Editing a minibinder against RsfS

The target is the ribosomal silencing factor RsfS from a Verrucomicrobiales bacterium.

Target sequence: MPNKTPETAPRQLAILCAELADKVKAEDVRVLDVRGVSGVTDYFVLATGNNEPHVRAIWNEIARRTKELHLTTTRNPEGARSGKWVVLDFYDVVVHVLHRDQRTEYDLDALWNDAPTVPLPFIEKATA

Starting binder: SRAEKIARLRAGLKMFVKYIKLLKRMFERRRRARGEEDGEDEEEDLEEFLADDADRTFLDFIAMQLRKIFRLAEEIEEEEDQ

A structure prediction model generates all the structures and binding outcomes here; none is measured.

Imagine a binder that differs from the starting design, our first reference, only by p.Tyr19Lys and p.Arg30Gly. How would its affinity compare? It is predicted to be far lower. In the reference's helix 1, Tyr19 rests against the target's Leu111 and Trp112, and Arg30 forms a salt bridge with target Glu105. The variant has no reliable pose, so either loss could be responsible.

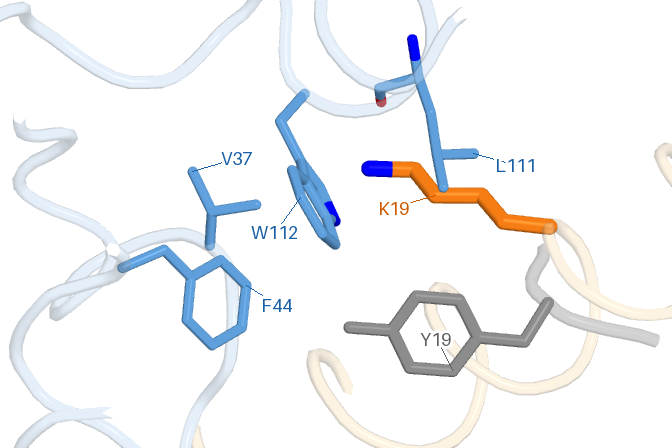
p.Tyr19Lys, laid onto the earlier pose near target Leu111 and Trp112, with the old side chain gray, the new one orange and target residues blue. Dashes in these pictures mark polar contacts in a single prediction; some don't hold up in repeat predictions, and the text doesn't count them.

After p.Asp55Pro and p.Lys68Arg, both in helix 3, does the binder attach better? No, it is predicted to attach less well. Proline gives up Asp55's hydrogen bonds to target Tyr106, and binder Phe58 also loses touch with that tyrosine. Arg68 preserves the lysine's contacts, including a salt bridge to target Asp89. The edits' separate effects are unclear.

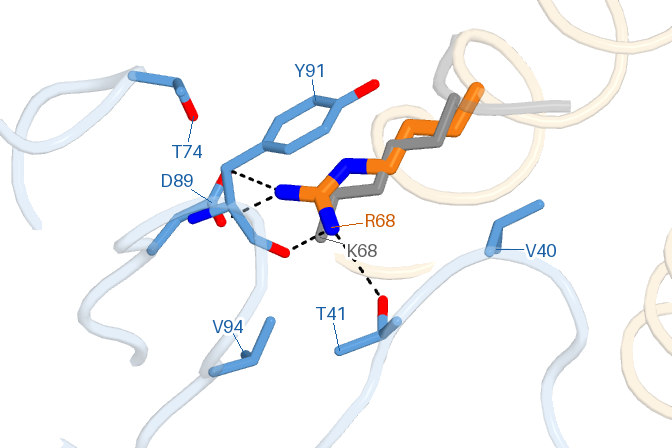
p.Lys68Arg with target Val40, Thr41, Asp89 and Tyr91.

Do p.Phe61Met and p.Arg71Gly weaken binding? Yes, greatly, according to the prediction. In helix 3, Phe61 nestles among the target's Phe44, Val87, Val94, His96 and Trp112, whereas methionine reaches only Trp85 and His96. Gly71 gives up contact with target Tyr91. A flexible chain probably fills this largely hydrophobic pocket less well than a ring, though both edits may contribute.

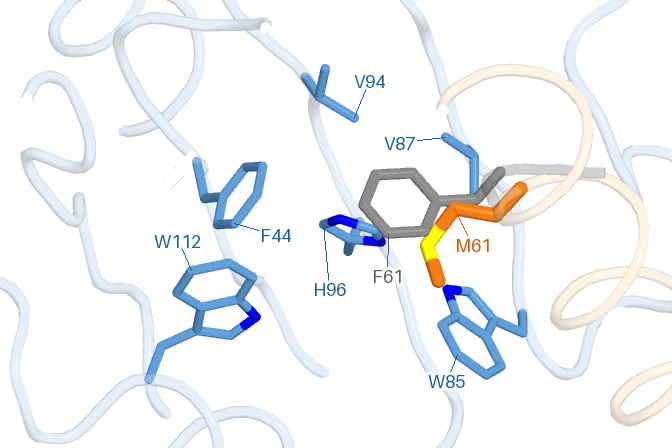
p.Phe61Met among target Phe44, Trp85, His96 and Trp112.

What happens to binding with p.Tyr19Asp, p.Met26Trp and p.Asp53Gln? Predicted binding gets much weaker. The original residues lie against the target's Leu111 and Trp112 (Tyr19), Glu105 and Tyr106 (Met26), and Ser82 (Asp53, in helix 3). Tryptophan might crowd the helix 1 contact, but without a dependable pose the cause stays open.

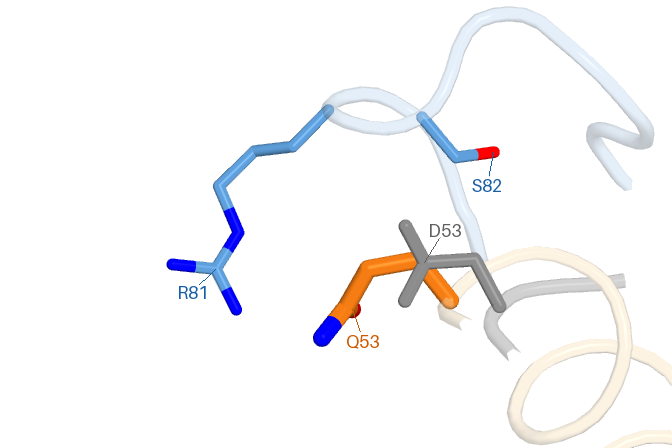
p.Asp53Gln beside target Arg81 and Ser82.

What are p.Arg8Glu, p.Phe58Tyr and p.Asp60Lys likely to do to binding? They are expected to diminish it sharply. In the reference, Arg8 of helix 1 hydrogen-bonds to the target's Gly39 backbone, Phe58 meets target Trp85 and Tyr106, and Asp60 touches target Glu78. Glutamate cannot donate arginine's hydrogen bond, but the variant finds no convincing placement, so no edit can be singled out.

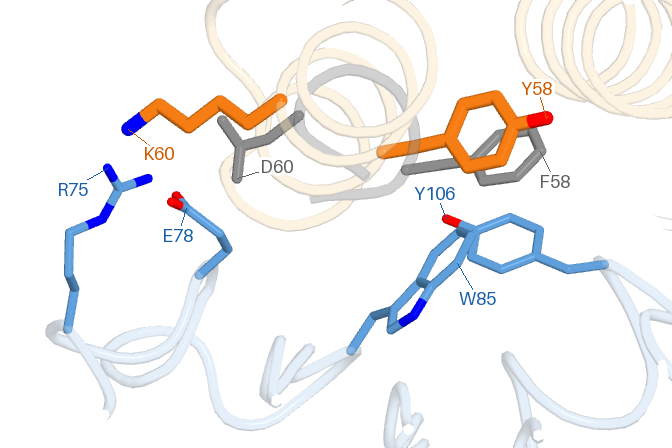
p.Phe58Tyr and p.Asp60Lys with target Arg75, Glu78, Trp85 and Tyr106.

Is a variant with p.Ala11Leu, p.Met15Gln and p.Met26Val worth synthesizing for tighter binding? Yes, it is predicted to bind better. Along helix 1, Gln15 keeps methionine's contact with target Val37, adds Ser38 and hydrogen-bonds to Trp112. Leu11, like alanine, only grazes the target's loop around Ser38, and the smaller Val26 still meets target Glu105 and Tyr106. Binder Lys18 also gains a hydrogen bond to the target's Leu111 backbone. The new polar contacts may help, though no edit is tested alone. All three carry forward into the new reference.

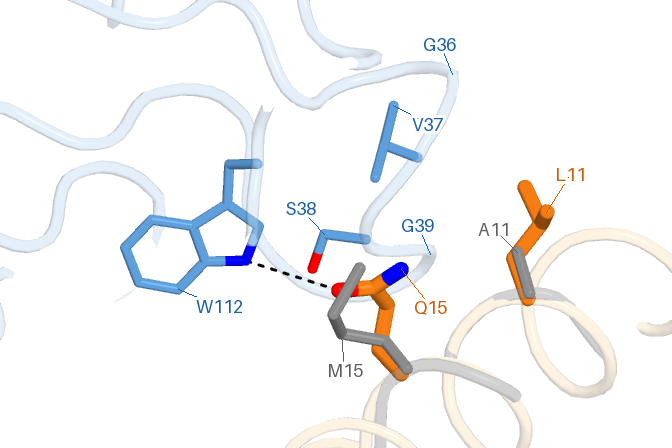
p.Met15Gln and p.Ala11Leu with target Val37, Ser38 and Trp112.

Picture this reference changed only by p.Ala54Leu and p.Phe61Thr. How would its affinity compare? Modelled affinity is far lower. In helix 3, Ala54 fits against the target's Lys84, Trp85 and Gln102, while leucine makes no lasting contact. Thr61 merely brushes target Trp85 and Val87. Leucine may be too large for its place, and threonine too small for the pocket.

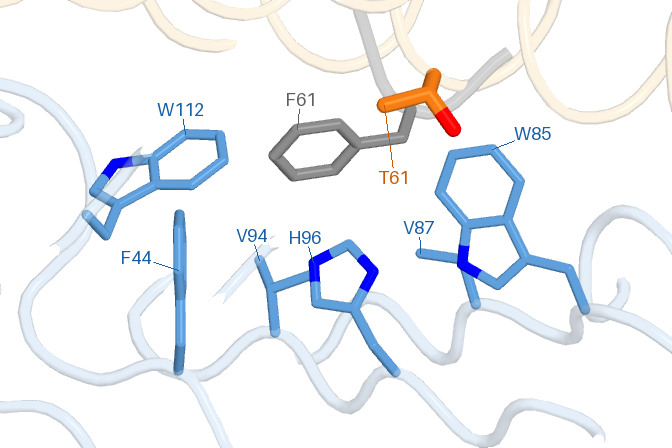
p.Phe61Thr among target Phe44, Trp85, Val87 and Trp112.

Does the binder attach better after p.Tyr19Phe, p.Ala54Arg and p.Leu72Val? No, it is predicted to attach much less well. Phe19 still touches target Trp112 but loses Leu111 and, lacking a hydroxyl, the hydrogen bond that Tyr19 now makes to Trp112. Arg54 gains a salt bridge to target Glu105 but leaves Lys84 and Trp85. Position 72 stays marginal. A new salt bridge evidently does not guarantee a gain.

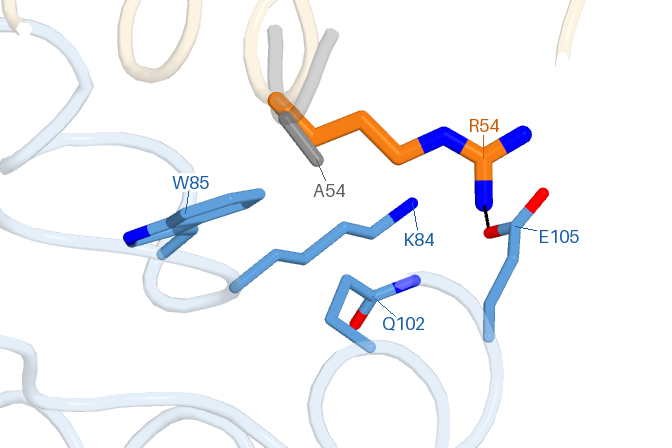
p.Ala54Arg with target Lys84, Trp85, Gln102 and Glu105.

Do p.Met64Ile and p.Arg67Gln weaken binding? No, predicted binding looks unaffected. In helix 3, Ile64 keeps methionine's contact with target Arg75 and adds Asp89, while neutral Gln67 removes a positive charge close to Arg75. Easing that repulsion brings no visible benefit in this pairing, and the reference stays.

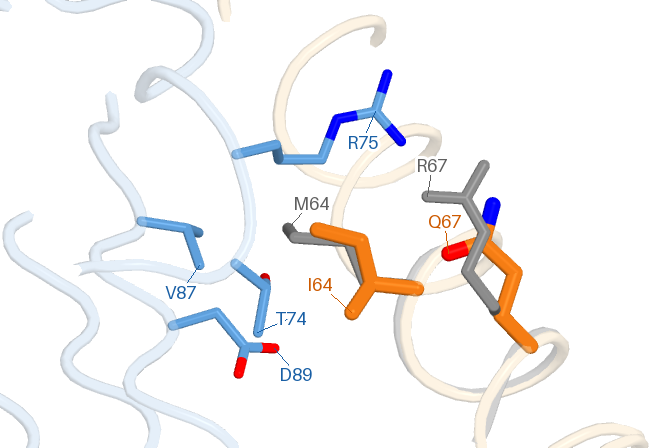
p.Met64Ile and p.Arg67Gln near target Arg75 and Asp89.

What happens if we go with p.Arg8Lys, p.Leu22Met and p.Lys68Val? Computed binding gets far weaker. Lys68 forms a salt bridge with target Asp89, hydrogen-bonds to Thr41 and the Tyr91 backbone, and touches Val40; valine retains only Val40. In helix 1, Lys8 loses the hydrogen bond to target Gly39, while Met22 adds target Leu108 to leucine's contacts with Tyr106 and Leu111. The lost polar contacts are plausible causes.

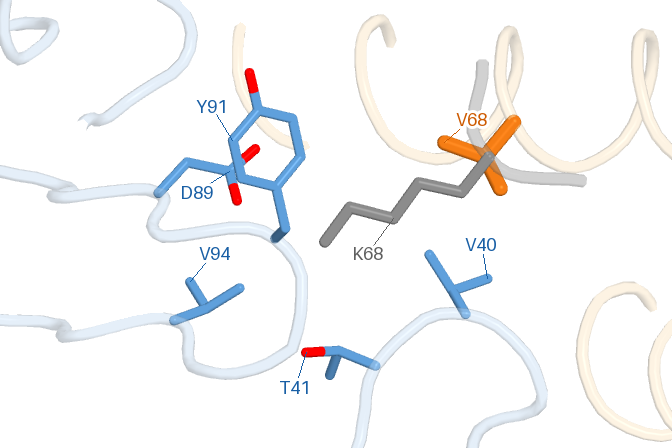
p.Lys68Val with target Val40, Thr41, Asp89 and Tyr91.

What are p.Ala54Leu and p.Leu72Arg likely to do? They are predicted to diminish binding greatly. Leu72, in helix 3, only skims the target's Gly39 and Val40, whereas Ala54 sits close against target Trp85. No trustworthy pose emerges. Each enlargement of position 54 has accompanied a large loss, suggesting limited room, although always alongside other edits.

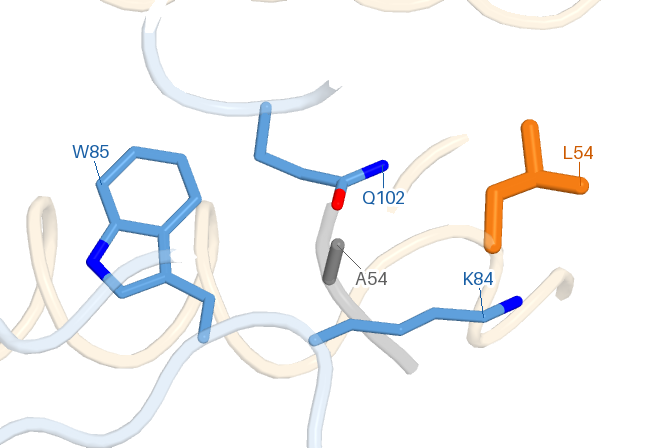
p.Ala54Leu, laid onto the earlier pose beside target Lys84, Trp85 and Gln102.

Is the variant with p.Lys18Glu and p.Arg71Lys worth making for tighter binding? Probably not; predicted binding is unchanged. Glu18 loses lysine's salt bridge to target Asp114 and its hydrogen bond to the Leu111 backbone. Position 71 only brushes target Tyr91 either way. These helix 1 bonds seem dispensable, and neither edit is kept.

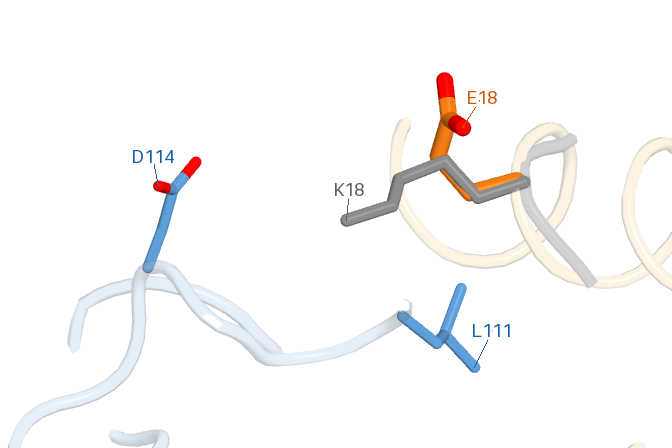
p.Lys18Glu near target Leu111 and Asp114.

Suppose the binder differs from the reference only by p.Asp55Pro and p.Asp60Asn. How would its affinity compare? It is predicted to be higher. In helix 3, Asn60 replaces a negative charge beside target Glu78 with an amide that hydrogen-bonds to it, a plausible source of the gain. Pro55 again forfeits hydrogen bonding to target Tyr106. That same proline accompanied a loss earlier, so its effect may depend on context or be outweighed here. Both edits join the reference.

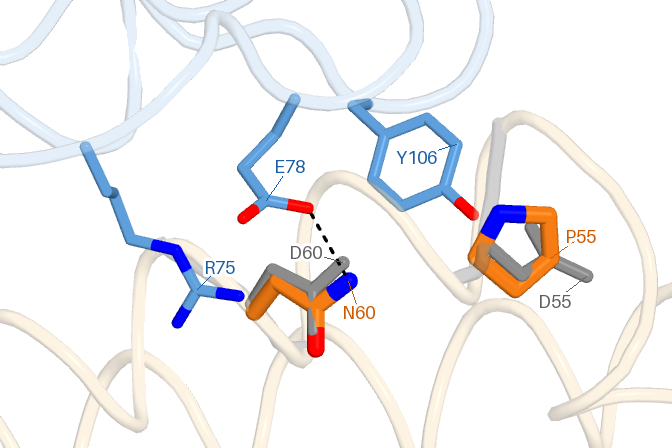
p.Asp60Asn and p.Asp55Pro with target Arg75, Glu78 and Tyr106.

With p.Lys18Arg and p.Lys68Arg, does the binder attach better? No, about as before in the prediction. Arg18 trades contact with target Leu111 for a salt bridge to Asp114. Arg68 keeps the salt bridge to target Asp89 and adds hydrogen bonds to Thr41 and the Val40 backbone. Either long, positive side chain seems to suit position 68, and the reference stands.

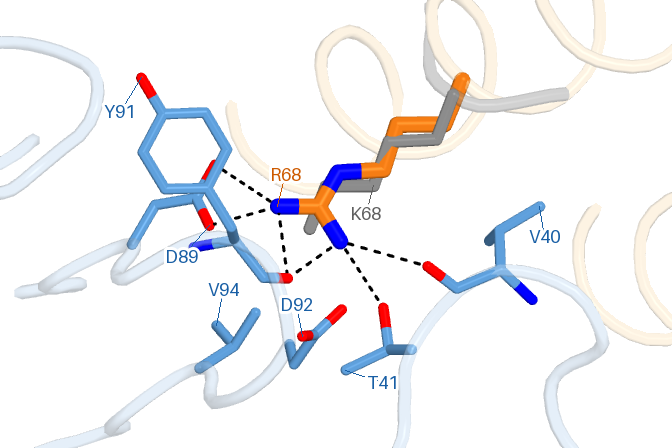
p.Lys68Arg with target Val40, Thr41, Asp89 and Tyr91.

Do p.Gly12Ala and p.Met64Arg weaken binding? No, modelled binding holds steady. In helix 1, Ala12 preserves the backbone hydrogen bond with target Ser38, and its methyl group allows contact with Gly39 and Val40. Arg64 exchanges contact with target Arg75 for a salt bridge to Glu78 and a hydrogen bond to the Asn76 backbone. The added contacts do not translate into a gain, so neither edit is adopted.

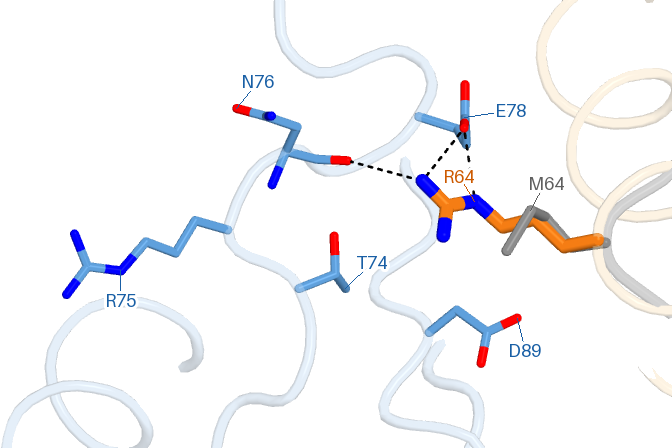
p.Met64Arg with target Arg75, Asn76, Glu78 and Asp89.

What happens to binding with p.Tyr19Glu and p.Lys68Arg? Very little is predicted to change, and the reference remains. Glu19 loses the ring's packing against target Leu111 and Trp112 but still hydrogen-bonds to Trp112, while Arg68 again pairs with target Asp89. An aromatic ring at 19 is therefore not essential in this background. The hydrogen bond may matter more, though the other substitutions here came with different companions.

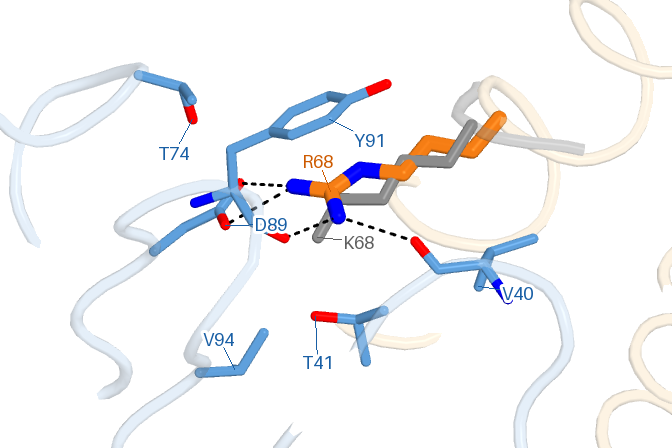
p.Lys68Arg near target Val40, Asp89 and Tyr91.

What are p.Lys18Arg, p.Lys68Arg and p.Ile69Thr likely to do? Likely nothing, by the prediction. The arginines pair with target Asp114 and Asp89, respectively. In helix 3, the smaller, polar Thr69 only grazes target Val40, which isoleucine leans against. That hydrophobic contact appears to matter little, and the edits are left behind.

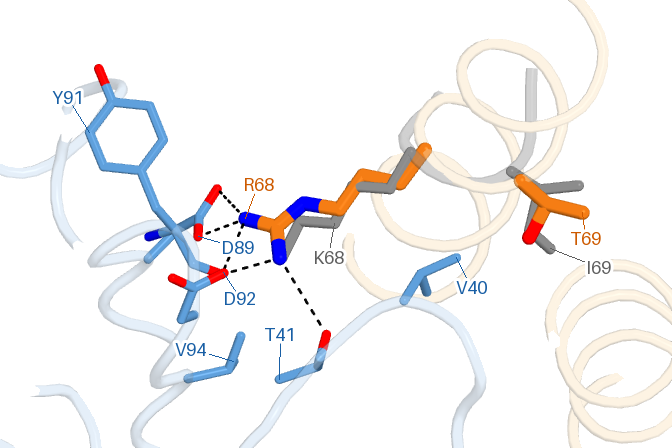
p.Lys68Arg and p.Ile69Thr with target Val40, Thr41, Asp89 and Tyr91.

Is a variant with p.Ser1Gly, p.Leu22His and p.Met64Arg worth synthesizing for tighter binding? Probably not; computed binding looks the same. The binder's first residue makes no stable contact either way. His22 stays against target Leu111 and swaps packing with Tyr106 for a hydrogen bond to its backbone. Arg64 again pairs with target Glu78 but lies near the positive Arg75, which may offset the attraction. The reference is retained.

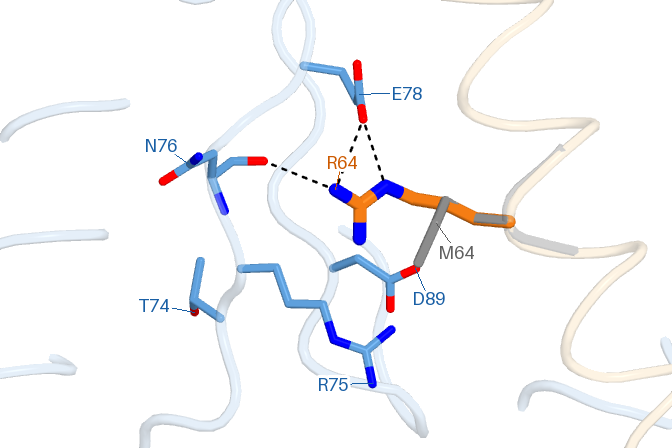
p.Met64Arg with target Arg75, Asn76, Glu78 and Asp89.

The best design overall carries p.Ala11Leu, p.Met15Gln, p.Met26Val, p.Asp55Pro and p.Asp60Asn. It has a confidently modelled interface and is predicted to bind better than the starting design.

Final binder: SRAEKIARLRLGLKQFVKYIKLLKRVFERRRRARGEEDGEDEEEDLEEFLADDAPRTFLNFIAMQLRKIFRLAEEIEEEEDQ

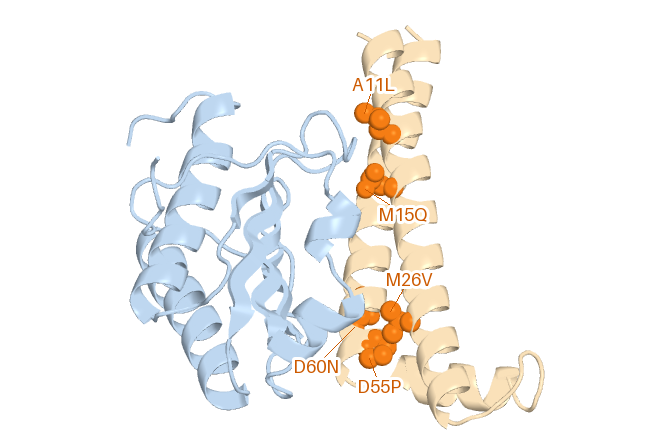
The final complex, with the target pale blue, the binder pale orange and side chains that differ from the start as orange spheres.

So what does RsfS want from a binder? Since the edits come in groups, the lessons are inferences. On helix 3, the predictions favor phenylalanine at 61 for the pocket around target Phe44, Val87 and Trp112, small alanine at 54 against target Trp85, and lysine or arginine at 68 to reach target Asp89. They also favor neutral asparagine at 60 beside target Glu78, with Thr57 and Phe58 retained against target Trp85.

On helix 1, they favor Arg8 donating a hydrogen bond to the target's Gly39 backbone, glycine or alanine at 12 beside target Ser38, and residues such as Gln15 and Tyr19 that can hydrogen-bond near target Trp112. Binder positions 18, 64, 67 and 69 appear tolerant, and extra salt bridges from 18 or 64 bring no predicted gain. The changes to avoid, on these predictions, are enlarging position 54, removing the ring at 61 and putting a short, uncharged side chain at 68.